A nanobody against a PadR family protein, substitution by substitution

We begin with a 124-residue nanobody that sits across helices and a neighbouring loop of its target, the transcription regulator PadR N-terminal domain-containing protein. All structures and outcomes here come from a structure prediction model rather than measurement, and real binding may differ.

The target: MVAPDEPRSGISQLRRGVLQFCVLAQLRDREKYAYELVRELCDAHGLVTSEGTIYPLLSRLRKDEWVSSFLRESEVGPARRYYTLTSAGRQALEKFTSDWAQFRTAVDKLLDNEEDHR

The starting nanobody: EVQLVESGGGVVQPGRSLRLSCAASGFTISDYLMHWVRQAPGKGLEWIGNIEVYGDTSYNPSLKSLVTISRDDSTNTLYLQMNSLRAEDTAIYYCAKIDHISGPVVTPGPNDYWGKGTLVTVSS

Folding the sequences together gives this model.
Amino acid sequence: MVAPDEPRSGISQLRRGVLQFCVLAQLRDREKYAYELVRELCDAHGLVTSEGTIYPLLSRLRKDEWVSSFLRESEVGPARRYYTLTSAGRQALEKFTSDWAQFRTAVDKLLDNEEDHR
Amino acid sequence: EVQLVESGGGVVQPGRSLRLSCAASGFTISDYLMHWVRQAPGKGLEWIGNIEVYGDTSYNPSLKSLVTISRDDSTNTLYLQMNSLRAEDTAIYYCAKIDHISGPVVTPGPNDYWGKGTLVTVSS
Repeated sequence: MVAPDEPRSGISQLRRGVLQFCVLAQLRDREKYAYELVRELCDAHGLVTSEGTIYPLLSRLRKDEWVSSFLRESEVGPARRYYTLTSAGRQALEKFTSDWAQFRTAVDKLLDNEEDHR
Repeated sequence: EVQLVESGGGVVQPGRSLRLSCAASGFTISDYLMHWVRQAPGKGLEWIGNIEVYGDTSYNPSLKSLVTISRDDSTNTLYLQMNSLRAEDTAIYYCAKIDHISGPVVTPGPNDYWGKGTLVTVSS
């Protein structure tokens, strides 16, 4: 079953917008294949709600040249496509990290300013 | 709605060729790893091969010279070309979207999506 888009909740839309950068972050230190990325994002972080969303995301990241890939042959099963972070992808991740810090601070301030104390 | 519908199966004589089709709807097949898998009578699920997002293919070494996988993005259709068919190629043939295959024998996972299959019978 191919998972449909998540409901149009606010957090669902935000998750979709940040997930690509979470994938880039998981590639920071080494190459990985898609199943590893799904497991790491699902098991450790709860960010991937469906394995079915990772492949279209990787395709977009490769098209944007933020990741590159290579095939590694297997004697017993499917060849596996490994993804690695490009120079452009690393720059995009660094910019997002900075932008996110500013965005998060601004949002947290607005959401936490309900105190009525003077 | 997501659907995978295989077609093109039937009874064929040994030595003949056959092309199977898998029409996909509800998603774009070029965004995923797509697989062909078969199950002969009384046997497990045998991985045939796949086609990945950018069109590269990979095949079970035991079948590599006999099969070719392709897809047509304009019709959202996956194909399996089989040549020089033998009696042992009699099986139900499935197209599938599978997240992880580690070997030539397939164990279905909970997030896999399978077509209903098409029967190929190779008989003289």

Numbering runs sequentially along each chain, without an antibody scheme. Of the nanobody's binding loops, CDR1 lies against the target helix bearing Gly52 and Tyr55, CDR2 forms salt bridges to the target's Arg81, and CDR3 reaches from the target's Tyr35 and Glu51 to its loop at Val76 and Pro78. Every substitution is made in the nanobody, and each round is compared with the best design so far, the incumbent.

Round one is Asp99Leu in CDR3, where the aspartate rests against the target's Glu51, another negative charge. Predicted affinity increases, and we keep the substitution. Leucine nestles among the target's Tyr35, Val38, Glu51 and Tyr55, although the nanobody's Pro104 loses its hold on target Val76. The likely benefit is that a repulsion disappears and a largely nonpolar patch is covered.

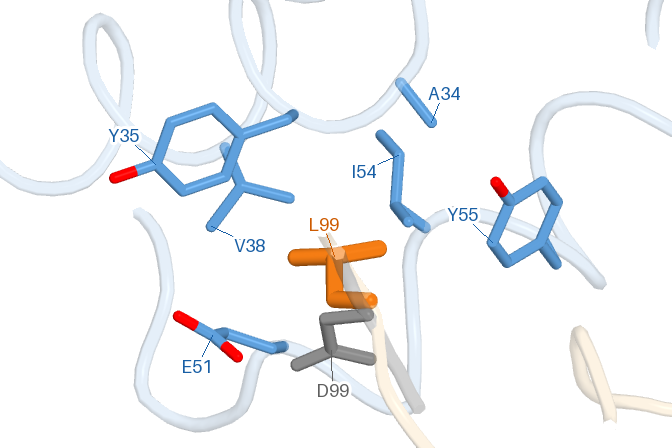
Asp99Leu, with the old side chain gray, the new one orange, and target residues including Tyr35, Val38, Glu51 and Tyr55 blue. Only one of the repeated predictions is pictured each time, with dashes for its possible hydrogen bonds; the text counts only contacts that most of the models share.

Round two pairs Asp56Thr in CDR2 with Pro104Phe in CDR3. The aspartate has a salt bridge to the target's Arg81, and the proline only grazes its Val76. The modelled interface improves, so both go forward. Threonine gives up the bridge and touches target Leu71, while phenylalanine lies along Val76, Gly77 and Pro78. A broad ring plausibly suits that target loop, but we cannot divide the credit.

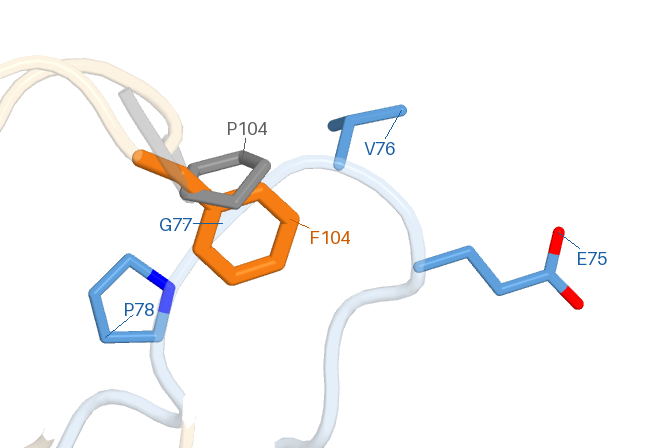
Pro104Phe beside the target's Glu75, Val76, Gly77 and Pro78.

Round three tries Leu33Asn in CDR1 and Phe104Arg. The leucine leans on the target's Tyr55, and the phenylalanine covers the loop we just met. The predicted loss is large, and the incumbent stays. The variant cannot be placed with confidence, so we can only infer that trading nonpolar contacts for polar groups is costly at one site or both.

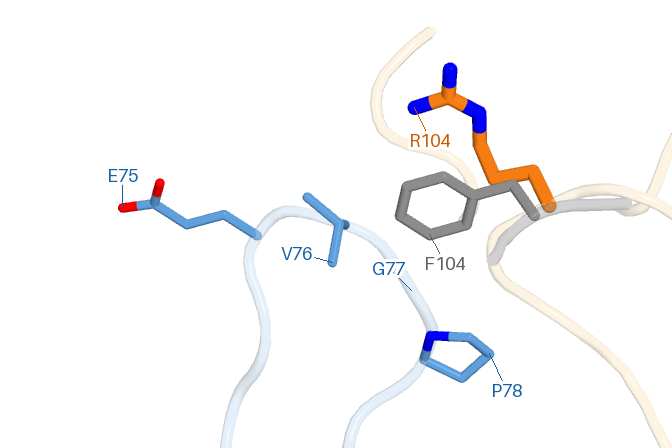
Phe104Arg laid onto the earlier pose, with target residues Glu75 to Pro78.

Round four brings His100Trp and Phe104Met, both in CDR3. The histidine touches the target's Tyr35, and the phenylalanine its Val76 to Pro78. This variant scores far below the incumbent and is dropped. No reliable arrangement emerges. Tryptophan may be too bulky, or flexible methionine a poor stand-in for a flat ring.

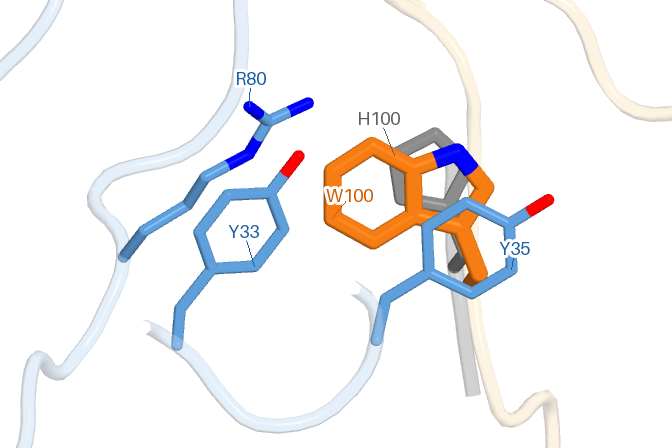
His100Trp laid onto the earlier pose, near the target's Tyr33, Tyr35 and Arg80.

In round five we have Tyr54Lys in CDR2 and Ile101Leu in CDR3. The tyrosine hydrogen bonds to target Arg62 and also contacts Arg81; the isoleucine meets target Pro78 while its backbone hydrogen bonds to Arg80. Predicted affinity decreases sharply, and neither is kept. There is no trustworthy complex to inspect, but lysine could be repelled by the arginines, and leucine's different branching could fit less well.

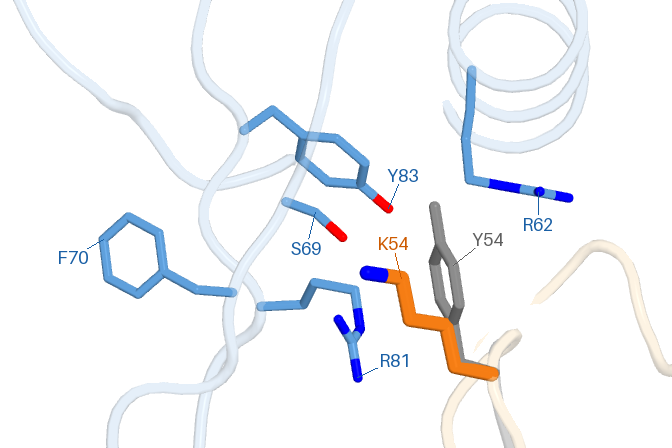
Tyr54Lys laid onto the earlier pose, with target residues including Arg62, Arg81 and Tyr83.

Round six, Leu99Asp, restores the starting residue where leucine contacts the target's Tyr35, Val38, Glu51 and Tyr55. The modelled interface deteriorates, so leucine remains. Aspartate merely brushes target Tyr35, Gly52 and Tyr55, consistent with a patch that prefers a hydrophobic partner.

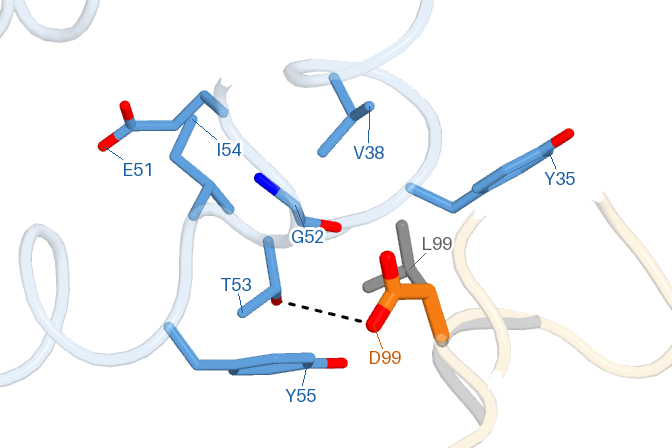
Leu99Asp among target residues including Tyr35, Val38, Glu51 and Tyr55.

Round seven combines Asp31Met in CDR1 with Val53Pro in CDR2. The aspartate skims the target's Tyr55, and the valine sits against it. We get a predicted gain, and a new incumbent. Methionine reaches target Gly52, and proline keeps the Tyr55 contact. Nanobody Tyr54 shifts from the target's Arg81 toward its Ser59, Phe104 adds target Glu75, and nanobody Tyr32 loses its contact with Tyr55 and its hydrogen bond to the Gly52 backbone. Proline may stiffen CDR2, or methionine may suit the helix surface, but these mixed changes give no clear explanation.

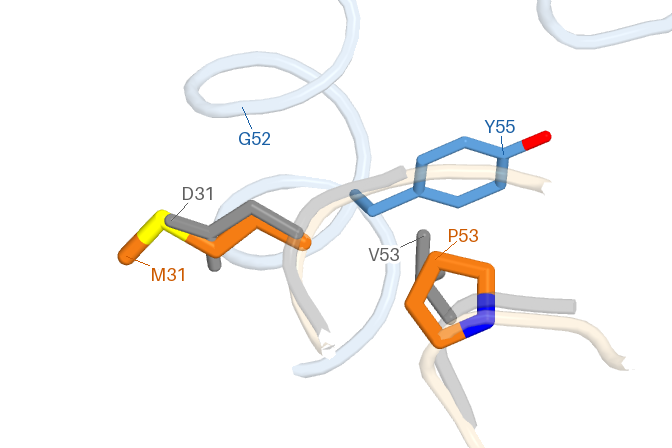
Asp31Met and Val53Pro by the target's Gly52 and Tyr55, with the old nanobody laid onto the new pose.

Round eight is Ile101Phe with Phe104Pro. Both existing residues touch the target's Pro78, and Phe104 extends along that loop to Glu75. The pair is predicted to be very harmful, and we leave it behind. Its placement is uncertain. Proline presumably surrenders the ring's coverage, but earlier designs bound in the model with Pro104, so crowding at 101 may contribute.

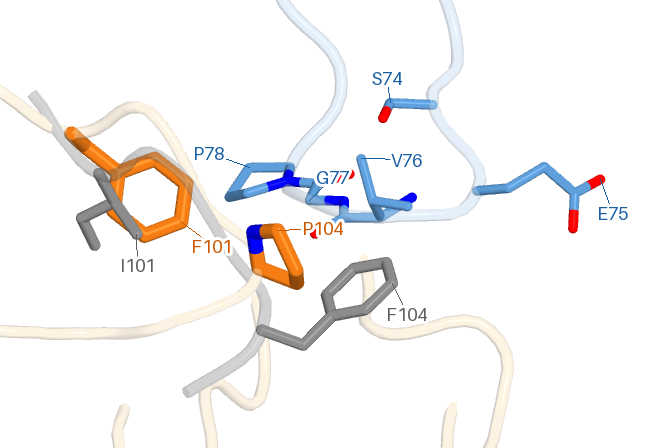
Ile101Phe and Phe104Pro laid onto the earlier pose, along target residues Ser74 to Pro78.

Round nine makes a single substitution, Tyr54Ser. The tyrosine now lies against the target's Tyr55, Ser59 and Arg62, hydrogen bonding to the backbone of Tyr55 and Ser59. The change is predicted to be harmless, but brings no gain, so tyrosine stays. Serine makes no lasting contact with the target. The contacts do not explain this tie, and apparently a residue can look busy while contributing little.

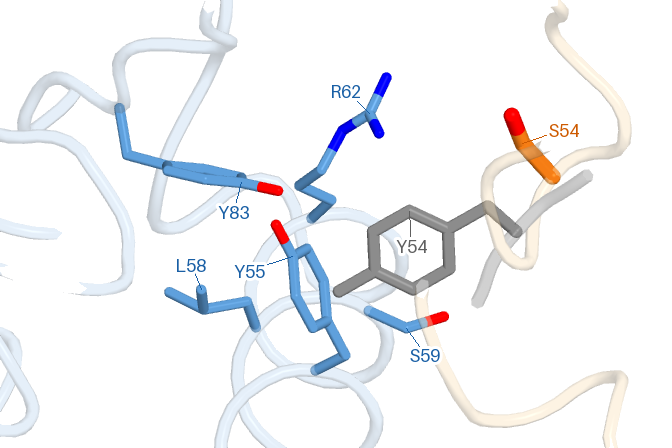
Tyr54Ser facing target residues including Tyr55, Ser59 and Arg62.

Round ten changes neighbours in CDR3, with Leu99Phe and His100Tyr. The leucine currently touches the target's Tyr35 and Glu51, and the histidine its Tyr33 and Tyr35. The variant scores above the incumbent and replaces it. Phe99 spans target Ala34, Tyr35, Val38, Glu51 and Tyr55. Tyr100 keeps the histidine's partners and also lies against target Arg80, hydrogen bonding to it, while the nanobody's Lys97 gains a salt bridge to Glu51. The larger side chains probably fill this surface more completely, though neither is tested alone.

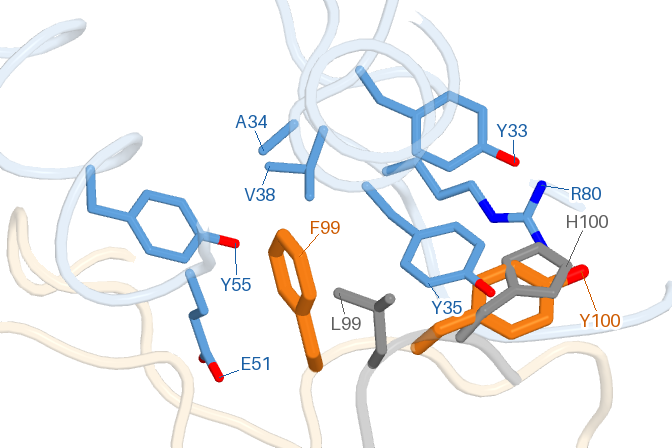
Leu99Phe and His100Tyr with target residues including Tyr33, Tyr35, Glu51, Tyr55 and Arg80.

Round eleven joins Tyr54Asp to Ile98His in CDR3. The tyrosine touches target Ser59 and hydrogen bonds to its backbone, and the isoleucine just reaches target Glu51. A large predicted loss follows, and both are discarded. The model finds no convincing way to dock this variant. Since serine was tolerated at 54, losing the ring seems an insufficient reason; the new charge, or a disturbance of CDR3 by histidine, is more plausible.

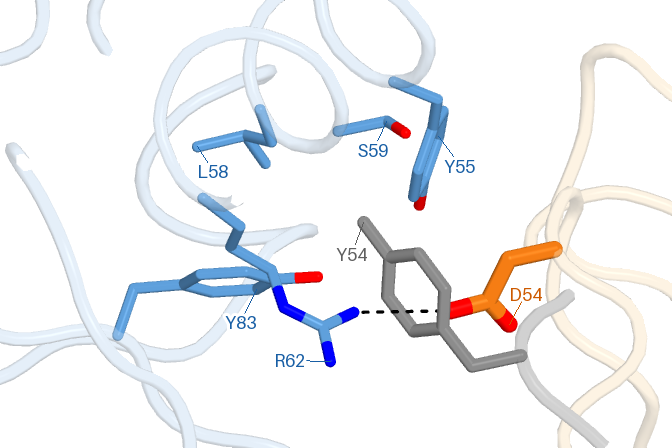
Tyr54Asp near target residues including Tyr55, Ser59 and Arg62.

For round twelve, take Ile98Leu and Ile101Pro. Ile98 is at the very edge of target Glu51, while Ile101 contacts target Pro78 and bonds through its backbone to Arg80. Predicted affinity decreases, and the incumbent holds. Leucine finds no stable partner, and proline retains Pro78 but loses the hydrogen bond. Nanobody Tyr100 gains a bond to the target's Arg81 backbone, yet CDR3 loses contacts with target Ala34, Tyr35 and Glu75. That spread suggests a reshaped loop, perhaps owing to proline's constrained backbone.

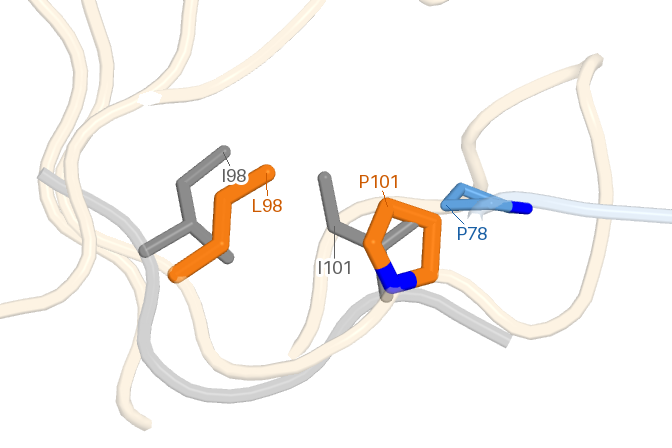
Ile98Leu and Ile101Pro, shown with the target's Pro78.

Round thirteen is Ser58Ile in CDR2, where serine lightly touches the target's Leu71 and Ala79. Predicted affinity is essentially unchanged, and we keep serine. Isoleucine settles against Leu71 and nanobody Leu33 regains target Tyr55, but Phe104 lets go of target Glu75. These small shifts may simply cancel.

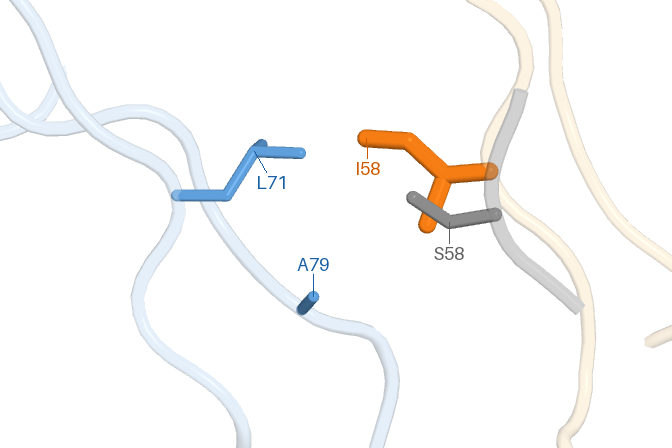
Ser58Ile next to the target's Leu71 and Ala79.

Round fourteen couples Ser58Phe with Tyr100Val. The serine has those same glancing contacts, and the tyrosine engages the target's Tyr33, Tyr35 and Arg80. The pair is predicted to be harmful and is set aside. Phenylalanine meets target Leu71, while valine holds only Tyr35. Because a larger hydrophobic residue was tolerated at 58, suspicion falls on the lost reach and hydrogen bond at 100, without proof.

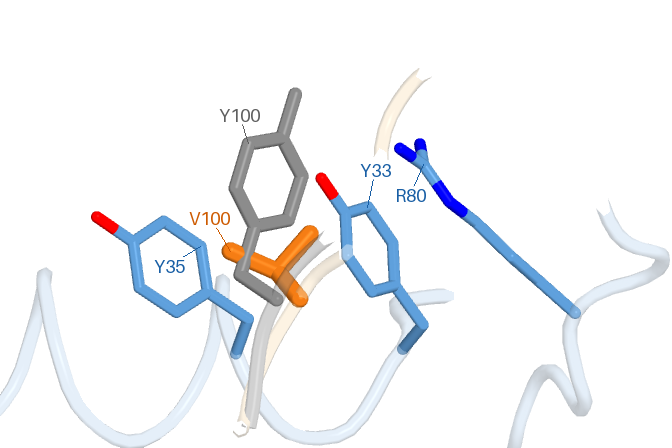
Tyr100Val with the target's Tyr33, Tyr35 and Arg80.

Round fifteen, Phe99Glu, replaces the ring lying among the target's Ala34, Tyr35, Val38, Glu51 and Tyr55. It scores below the incumbent, so phenylalanine stays. Glutamate keeps Tyr35 and forms a salt bridge with target Arg39. That bridge apparently cannot repay the lost nonpolar contact, which fits what we saw with aspartate here.

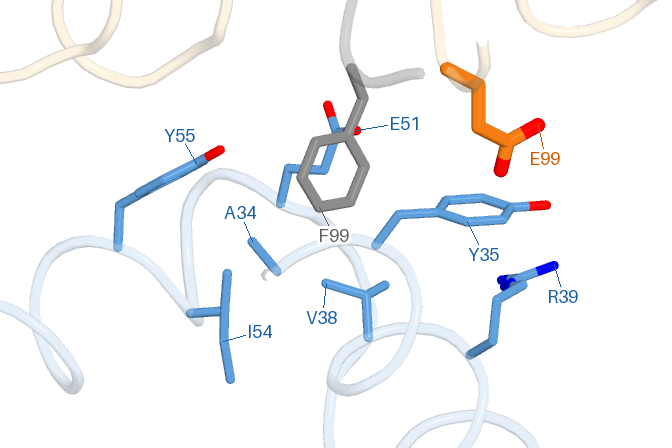
Phe99Glu among target residues including Tyr35, Val38, Arg39, Glu51 and Tyr55.

Round sixteen tests Tyr100Ile and Ile101Thr. The tyrosine contacts the target's Tyr33 and Tyr35, the isoleucine its Pro78, and both hydrogen bond to its Arg80. The modelled interface deteriorates severely, and the incumbent stands. Without a dependable structure, we can only suppose that smaller side chains loosen the fit around Arg80.

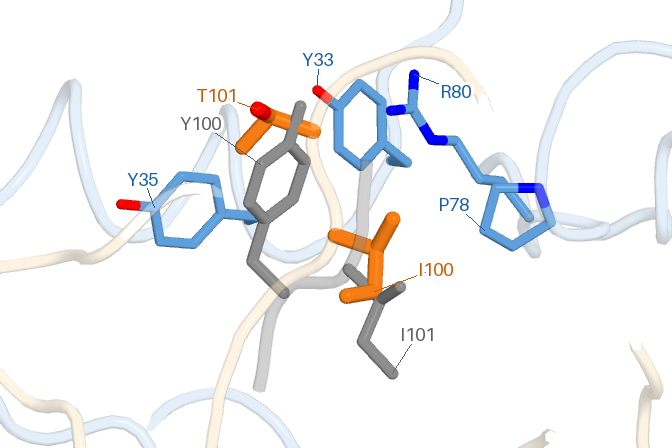
Tyr100Ile and Ile101Thr with the target's Tyr33, Tyr35, Pro78 and Arg80.

The best design overall is therefore the one from round ten, which scores far above the start. It carries Asp31Met, Val53Pro, Asp56Thr, Asp99Phe, His100Tyr and Pro104Phe, and its interface is predicted with confidence.

Its sequence: EVQLVESGGGVVQPGRSLRLSCAASGFTISMYLMHWVRQAPGKGLEWIGNIEPYGTTSYNPSLKSLVTISRDDSTNTLYLQMNSLRAEDTAIYYCAKIFYISGFVVTPGPNDYWGKGTLVTVSS

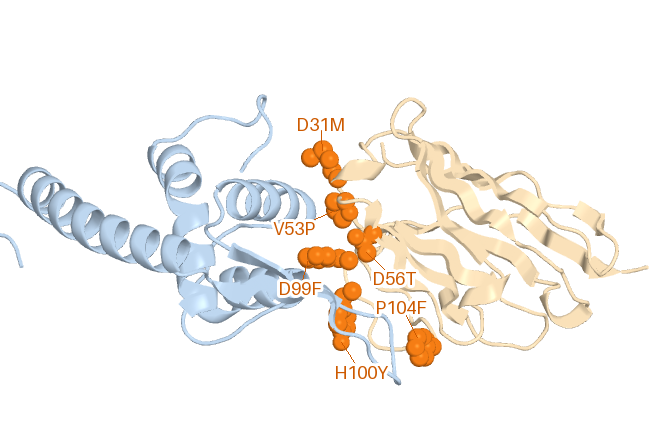
The whole final complex, with the target pale blue, the nanobody pale orange, and side chains that differ from the start as orange spheres.

So what does this target want from a binder? The predictions favor an aromatic CDR3. The clearest evidence is at position 99, where a large hydrophobic side chain suits the target patch around Tyr35, Val38 and Tyr55. Paired substitutions also support tyrosine at 100 against target Tyr33, Tyr35 and Arg80, isoleucine at 101 against Pro78, and phenylalanine at 104 along the target loop from Glu75 to Pro78.

Around that core, the model pairs nanobody Lys97 with target Glu51 and nanobody Glu52 with target Arg81, and sets the nanobody's Pro53 on Tyr55 and its framework Trp47 on Pro78, though none of these is tested alone. There is some freedom, since the binder tolerates serine at 54 and isoleucine at 58. The predictions argue against an acid at 99 and, less certainly because the substitutions came in pairs, against a charge at 54, a small aliphatic residue or tryptophan at 100, and replacing either Ile101 or Phe104.